# A minibinder at the strand edge of a Photorhabdus adhesin

The binder covers a patch of strands and loops near the C-terminal end of the target, an adhesin from Photorhabdus heterorhabditis, or possibly one domain of it. The 72-residue minibinder pairs its first strand with a target strand and lays its helix over the neighboring surface.

Target sequence: MQQQGKDTLSLTTRRLDNQRGTLAGNGNLNLKATTVDNRHGHIVAADKGSLTLAAKDTLDNQSGRLEAGNALQLRASQLNNSQGSIVAAGDSATLTVGKAIQNAHGHLEAKTRGIK

Starting design: MRKIEITLAGTDILLLMVEEDDEPVARIYVNGEYVGRLRGDELVFYRMPSEELAATIENLARSFYEAYEASR

Predicted structure:
Amino acid sequence: MQQQGKDTLSLTTRRLDNQRGTLAGNGNLNLKATTVDNRHGHIVAADKGSLTLAAKDTLDNQSGRLEAGNALQLRASQLNNSQGSIVAAGDSATLTVGKAIQNAHGHLEAKTRGIK
Amino acid sequence: MRKIEITLAGTDILLLMVEEDDEPVARIYVNGEYVGRLRGDELVFYRMPSEELAATIENLARSFYEAYEASR
């Protein structure tokens, strides 16, 4: 699924299934679900967009990619980033996880913005 | 500075990448206290967290360090 717009794209659902898909916003993305399955998927808030992704239960980013052009905020009870990538184009990322994190061979990155 | 802020089961973890003598160091804070650091492949805890938390912190810190090294 791909949507483009000027504003925040918000989605609330029980299950967000982005396996092998691409969910991209040209701005802020605010995604809420009970479970998020982003295995082999790509969720990106492009340009200077912020990504807020909240899963009441599981956020499965195995072999997936979560990317924000500004702030990246992830909330979950369980986060699996094994072989996955979480990239904040600002200098920070915030992860709030209630029970457990799996990160075998995972990639966690905070970048410095390019303007000096 | 680059940083990853994690709250895991009510415990606040901050991983902060700094340069010390031209070498990257990931500083590790638990609930605001500086408890250890990772330099290269050498992890040192000045205040040892629980065994389970320490293992999780090591995994996250090495992931963060490797990403920083690859992007330099």

At the start, the binder's first strand and the loop after it make backbone hydrogen bonds to target Asp91, Ala93, Leu95 and Val97. The helix meets target Ile101, Asn103, Gly106, Leu108 and Glu109. All structures and outcomes here come from computational prediction, so real binding may differ. Each trial makes replacements in the working design, the best so far, and is compared with it.

## The helix at Asn103 and the end of the first strand

Trial 1 is Ala26Leu+Asn59Ser. Binder Ala26, in the third strand, has no steady target contact, while Asn59, in the helix, packs against target Asn103 and hydrogen-bonds to it. Predicted binding is improved, and both replacements enter the working design. Leu26 stays clear of the target, but Ser59 makes a fuller set of hydrogen bonds with Asn103, involving backbone atoms on both sides. The shorter side chain may let the helix settle closer, although its effect cannot be separated from that of Leu26.

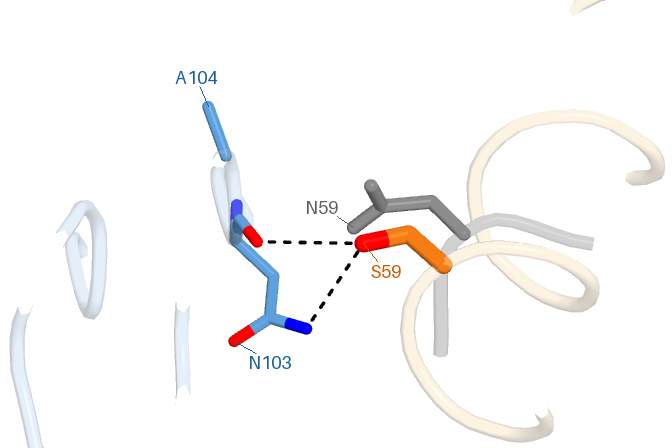
Asn59Ser near target Asn103 and Ala104, with the old side chain gray, the new one orange and target residues blue. Throughout, dashed lines are the polar contacts of just the one model drawn; the description keeps to bonds found in a majority of the models.

Trial 2 is Leu8Trp+Ser59Ile. Binder Leu8 ends the first strand and rests against target Val97, Ala100 and Ile101, and Ser59 bonds to Asn103. The modelled interface deteriorates sharply. No reliable binding arrangement emerges, so there are no new contacts to read. Tryptophan may be too large for the leucine's place, and isoleucine has no hydroxyl to offer Asn103. Either could be responsible.

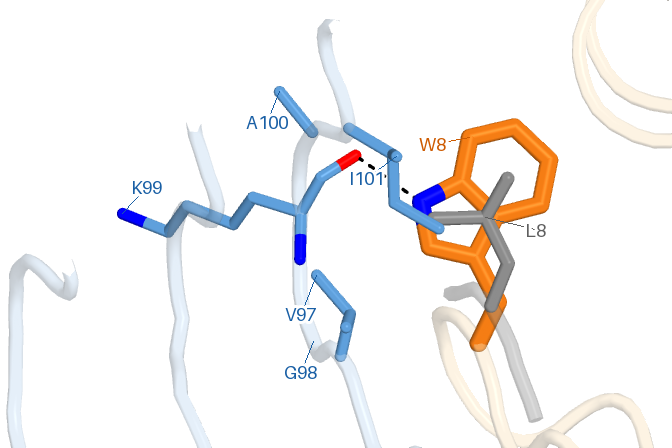
Leu8Trp beside the target stretch from Val97 to Ile101.

## The N-terminus, the first strand and their surroundings

Trial 3 makes Val44Ile in the binder's fifth strand, where the valine has no lasting contact with the target. Predicted binding is unchanged, and the working design keeps valine. Isoleucine also misses the target, and its extra carbon appears easy to accommodate.

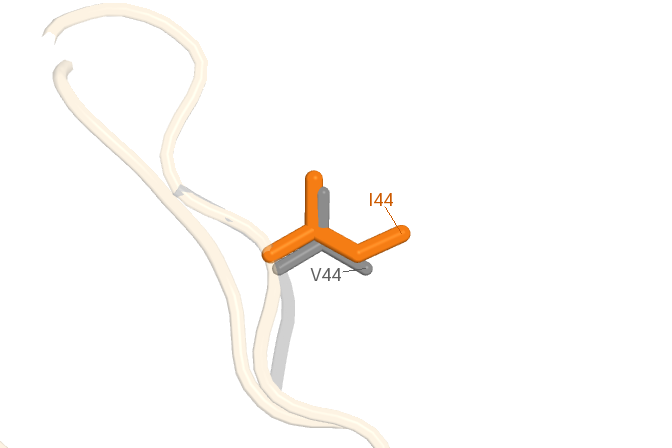
Val44Ile, with no target residue close enough to draw.

Trial 4 is Arg2Ala. In the working design, this arginine in the binder's N-terminal loop lies against target Lys111 and Thr112. The replacement is predicted to strengthen binding and is carried forward. Ala2 touches only Lys111, and binder Met1 gains a backbone hydrogen bond to Thr112. Removing a long, positively charged side chain from beside a lysine plausibly relieves repulsion or crowding.

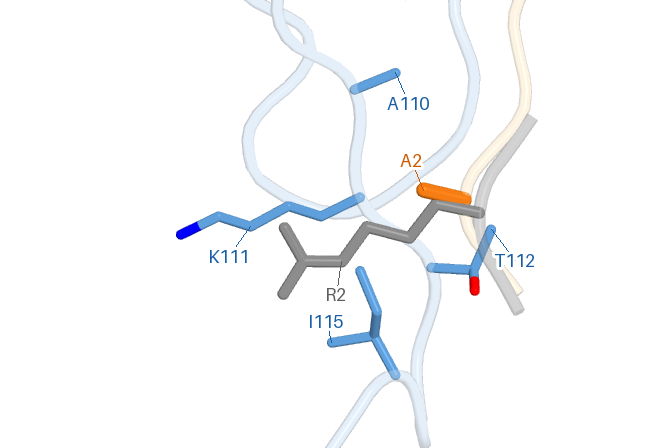
Arg2Ala near target Ala110, Lys111, Thr112 and Ile115.

Trial 5 tries Val44Ile again, now alongside Ala2, with the valine still away from the target. It is predicted to be harmless but brings no gain, and is not kept. As before, the isoleucine finds no target partner.

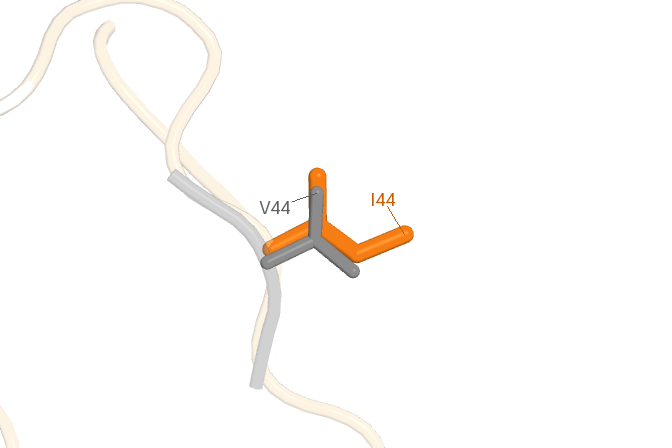
Val44Ile, too far from the target for any of its residues to appear.

Trial 6 is Phe45Trp+Glu51Pro. Neither binder Phe45, in the fifth strand, nor Glu51, early in the helix, steadily touches the target. Predicted binding stays about level, and the pair is left out. The new residues make no contact either, and proline is often tolerated in the first turn of a helix. The bond from binder Met1 to target Thr112 disappears, suggesting that it matters little.

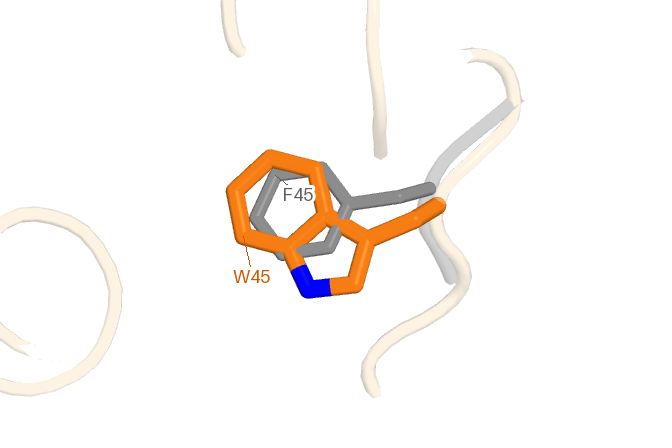
Phe45Trp, with no target residue nearby.

Trial 7 combines Leu8His+Ser59Tyr, replacing the binder leucine that meets target Val97, Ala100 and Ile101 and the serine that bonds to Asn103. Predicted binding is greatly reduced. The model cannot place this binder with confidence. Histidine brings a polar ring to a nonpolar patch, and tyrosine holds its hydroxyl much farther out than serine does. As in trial 2, both positions change together, so neither can be singled out.

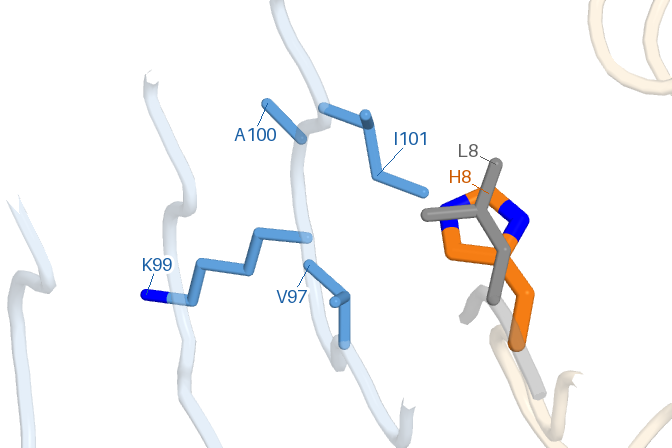
Leu8His next to target Val97, Lys99, Ala100 and Ile101.

Trial 8 is Asp22Gly+Val44Ile, at a loop position and a strand position of the binder that both lack steady target contacts. The modelled interface neither improves nor deteriorates, and the working design stands. Both new residues remain off the interface, and the loop seems to tolerate glycine's flexibility.

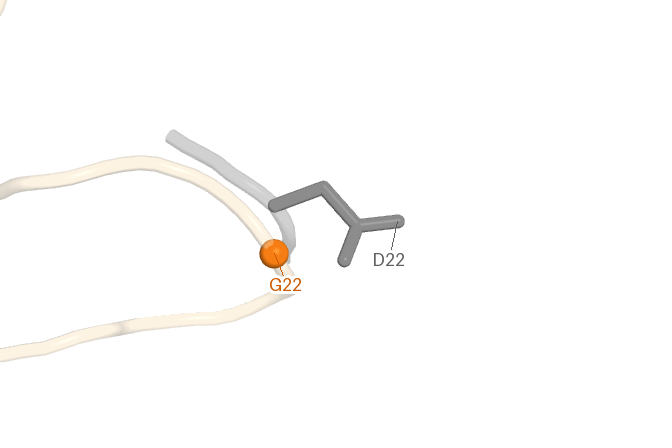
Asp22Gly, with no target residue within drawing range.

Trial 9, Ala55Arg+Glu69Val, changes two binder helix residues that do not engage the target. The variant is predicted to bind about as tightly as the working design and is not adopted. Neither Arg55 nor Val69 gains a contact, which probably explains why the shift in charge has so little effect.

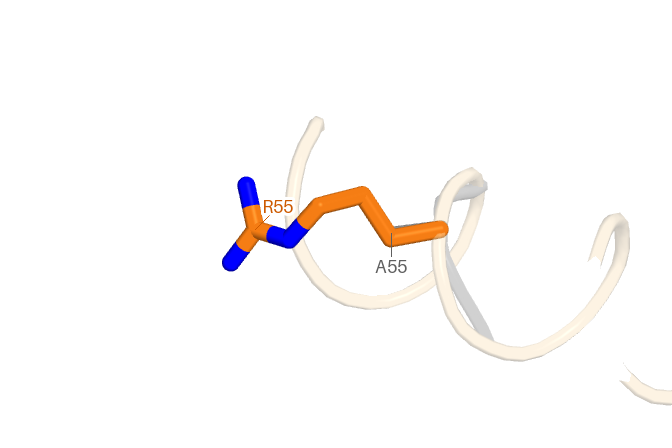
Ala55Arg, with no target residue near enough to show.

## The helix face and the paired strand

Trial 10 is Ile4Val+Ser63Asn. Binder Ile4, in the first strand, packs against target Ala93, Leu108 and Ala110. Ser63, in the helix, hydrogen-bonds to Asn103 and the Gly106 backbone and touches Leu108. The pair is predicted to weaken binding. Val4 no longer reaches Ala110, while Asn63 keeps the serine's partners and adds His107. Binder Phe64 gains a backbone bond to target Leu108, but Ser59 loses part of its bonding to Asn103 and Leu60 leaves Ile101. The larger residue at 63 may shift the helix, though the shorter one at 4 could also contribute.

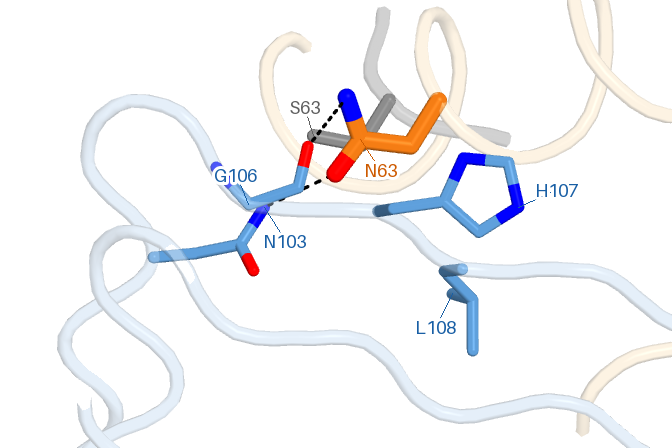
Ser63Asn among target Asn103, Gly106, His107 and Leu108.

Trial 11 makes the single replacement Leu60Val. This helix leucine of the binder contacts target Ile101, Asn103 and Leu108. The variant is predicted to bind far more weakly. Val60 reaches only Leu108, and binder Ile4 loses Ala93 and Ala110. New contacts elsewhere, including a backbone bond from binder Lys3 to target Ala93, do not compensate. Valine is hydrophobic but probably too short to span the space between Ile101 and Leu108, and its branching close to the backbone suits a helix less well.

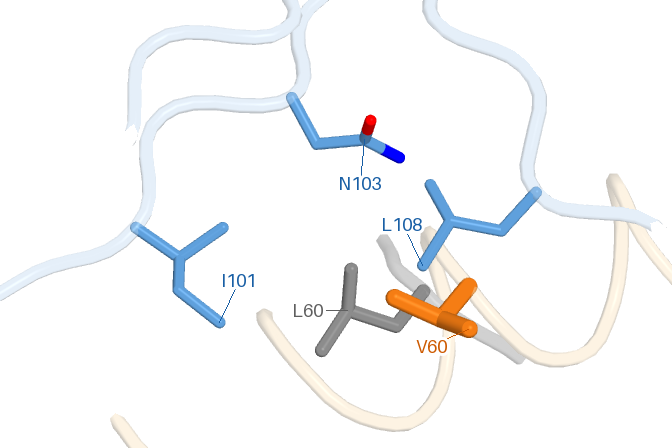
Leu60Val facing target Ile101, Asn103 and Leu108.

Trial 12 is Thr7Tyr+Ala67Asn. Binder Thr7 makes backbone bonds to target Leu95 and Val97 and leans on Thr96, while Ala67, in the helix, touches Glu109. Predicted binding is much reduced. Tyr7 preserves those contacts and adds Thr94, Asn67 still touches Glu109, and binder Lys3 extends the strand pairing to Asp91 and Ala93. However, binder Ser59 and Ser63 both lose hydrogen bonds to target Asn103. Added bulk at either replaced position may unseat the helix, at a cost that the extra strand pairing does not repay.

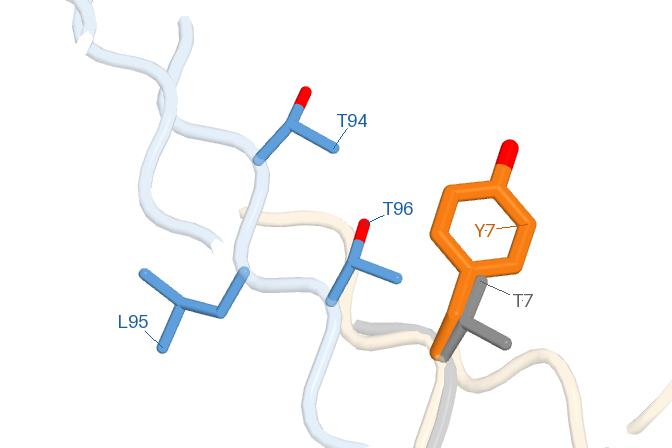
Thr7Tyr alongside target Thr94, Leu95 and Thr96.

Trial 13 takes Phe45Trp alone, at a binder position without steady target contact. Predicted binding is essentially the same, and phenylalanine stays. The larger ring does not engage the target either, consistent with trial 6.

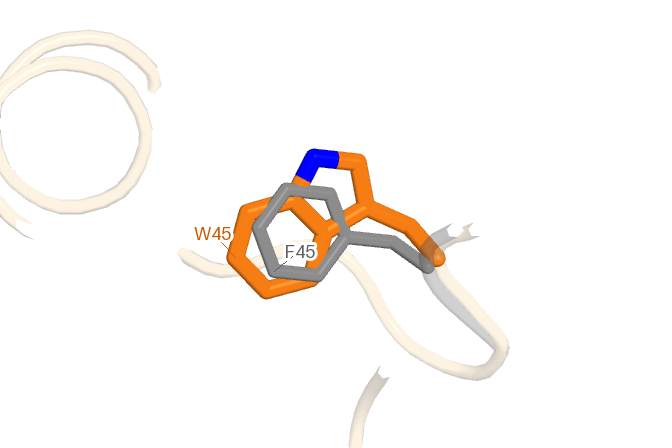
Phe45Trp, with the target too distant to be drawn.

Trial 14 is Thr56Glu, at a binder helix residue that only grazes target Ile101. It is predicted to be harmful. Glu56 also just brushes Ile101, but one helical turn away, Ser59 loses all its hydrogen bonds to target Asn103. Binder Ser63 gains a bond to the Leu108 backbone. A longer, charged side chain beside the nonpolar Ile101 may nudge the helix out of position, so even a marginal contact can matter.

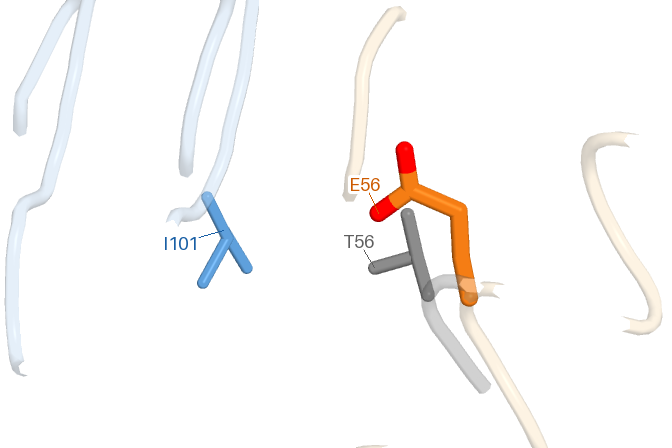
Thr56Glu beside target Ile101.

Trial 15 is Thr56Trp+Phe64Leu, both in the binder helix. Thr56 lightly touches target Ile101, and Phe64 skims Leu108 and Ala110. The pair is predicted to weaken binding severely. No dependable model of the complex results, so contacts cannot explain the loss. Tryptophan might crowd Ile101, or losing the phenylalanine ring might loosen the packing around the helix.

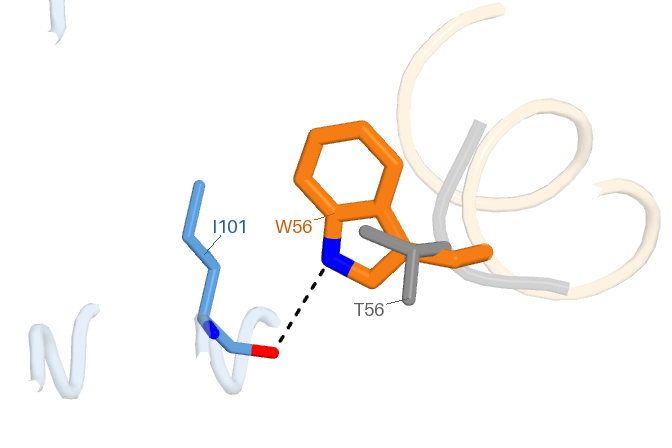
Thr56Trp next to target Ile101.

Trial 16 is Ala2Arg+Ser63Thr. Binder Ala2 touches target Lys111, and Ser63 bonds to Asn103 and the Gly106 backbone while resting on Leu108. The modelled interface deteriorates markedly. Arg2 still lies against Lys111. Thr63 bonds to the backbones of Gly106 and Leu108 and packs against the latter, but loses Asn103. Restoring the arginine reverses trial 4 and probably accounts for some of the loss. Threonine's added methyl may also steer the hydroxyl away from Asn103.

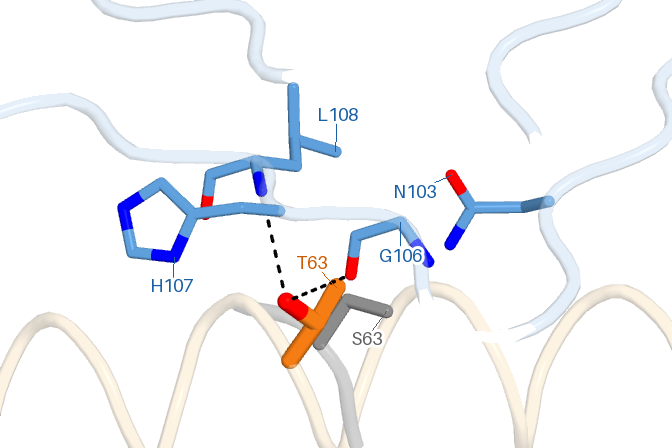
Ser63Thr near target Asn103, Gly106, His107 and Leu108.

## The binder's body and the contacts around Leu108

Trial 17 is Met17Ala+Arg47Ile. Binder Met17, in the second strand, and Arg47, in a loop, have no steady target contacts. The variant is predicted to bind more tightly and becomes the working design. Neither new residue touches the target. Binder Ser71 now meets target Thr112, while Met1 loses its bond there and Ile4 loses Ala110. These shifts do not clearly explain the gain, which may arise within the binder's own fold and cannot be assigned to one replacement.

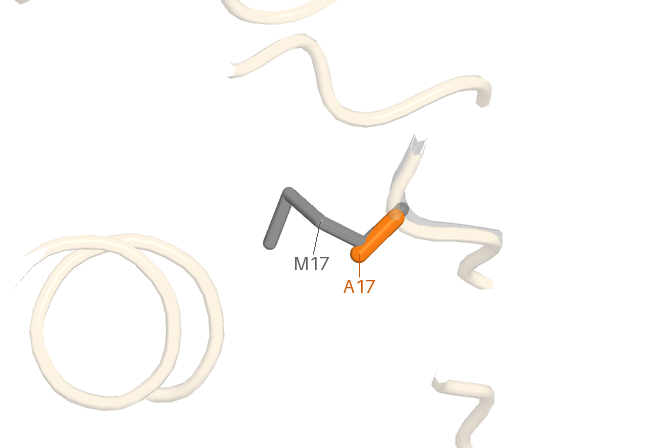
Met17Ala, with no target residue close enough to appear.

Trial 18, Leu60Asn, replaces the binder leucine that lies across target Ile101, Asn103 and Leu108. It is predicted to be very harmful. Asn60 retains only Leu108, binder Ser59 loses part of its bonding to Asn103, and Ile4 leaves Ala93. Binder Lys3 gains backbone bonds to target Asp91 and Ala93, without making up the loss. Asparagine is polar and valine is not, yet both lose Ile101 and Asn103, which suggests that the site needs leucine's nonpolar bulk and reach.

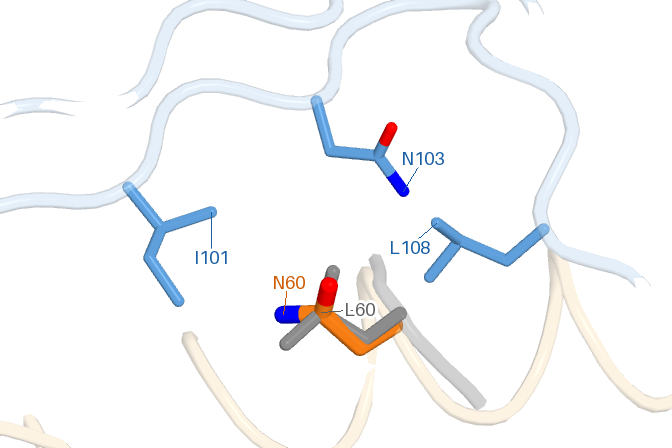
Leu60Asn facing target Ile101, Asn103 and Leu108.

Trial 19 is Ser63Leu. The binder serine hydrogen-bonds to target Asn103 and the Gly106 backbone and sits against Leu108. Predicted binding is strongly reduced. Leu63 merely packs against Gly106, as its side chain cannot form hydrogen bonds. Binder Leu60 also loses target Leu108, and Ser59 gives up part of its bonding to Asn103. The larger side chain probably holds the helix away from the surface, in keeping with the poorer predictions for the variants carrying asparagine or threonine here.

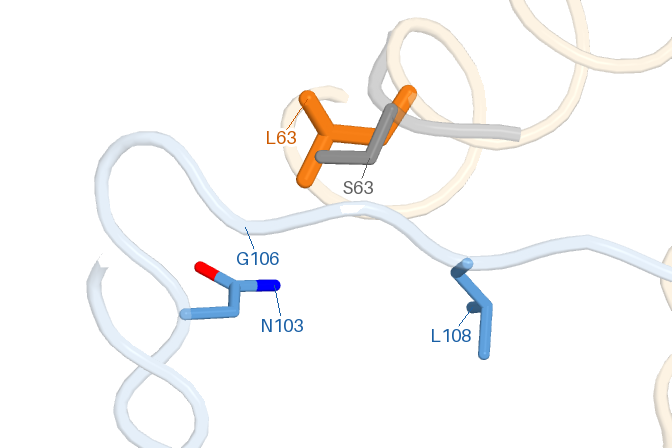
Ser63Leu near target Asn103, Gly106 and Leu108.

## What this surface wants

The best design overall comes from trial 17 and carries Arg2Ala+Met17Ala+Ala26Leu+Arg47Ile+Asn59Ser. It is predicted to bind far more tightly than the starting design, and its interface is modelled with confidence.

Final design: MAKIEITLAGTDILLLAVEEDDEPVLRIYVNGEYVGRLRGDELVFYIMPSEELAATIESLARSFYEAYEASR

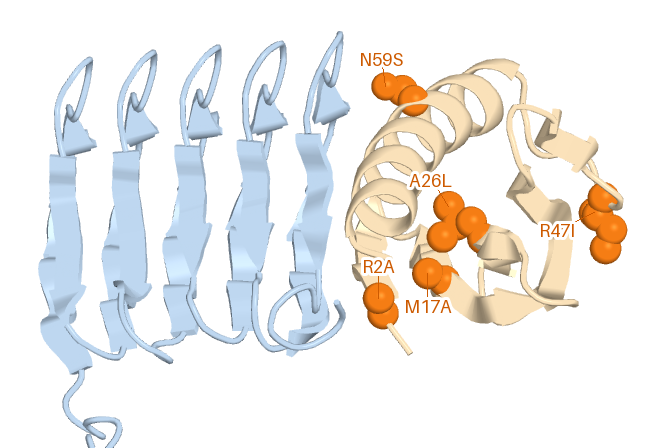
The whole final complex, with the target pale blue, the binder pale orange and the side chains that differ from the start shown as orange spheres.

The predictions favor a binder strand paired along the target's edge, with Glu5, Thr7 and Ala9 making backbone bonds to target Ala93, Leu95 and Val97. Aliphatic side chains accompany this pairing: binder Ile4 on target Ala93 and Leu108, Ile6 on Leu95, and Leu8 on Val97, Ala100 and Ile101. Variants with large rings at binder positions 7 or 8 fare badly in the model, though each also carries another replacement.

On the helix, the predictions favor leucine at binder position 60, spanning target Ile101 and Leu108, flanked by small serines at 59 and 63 that hydrogen-bond to Asn103. The evidence is most direct for Leu60 and Ser63, each tested alone. Binder Phe64, Ala67 and Ser71 continue the interface across target Leu108 to Thr112.

The predictions argue against shorter or polar residues at binder position 60, bulk at 63 and probably at 59, glutamate at 56, and arginine rather than alanine at 2, beside target Lys111. Most replacements away from the interface leave predicted binding unchanged, although Met17Ala+Arg47Ile suggests that the binder's body can matter. Extra contacts along the strand do not make up for a helix that loses its modelled hold on target Ile101, Asn103 or Leu108.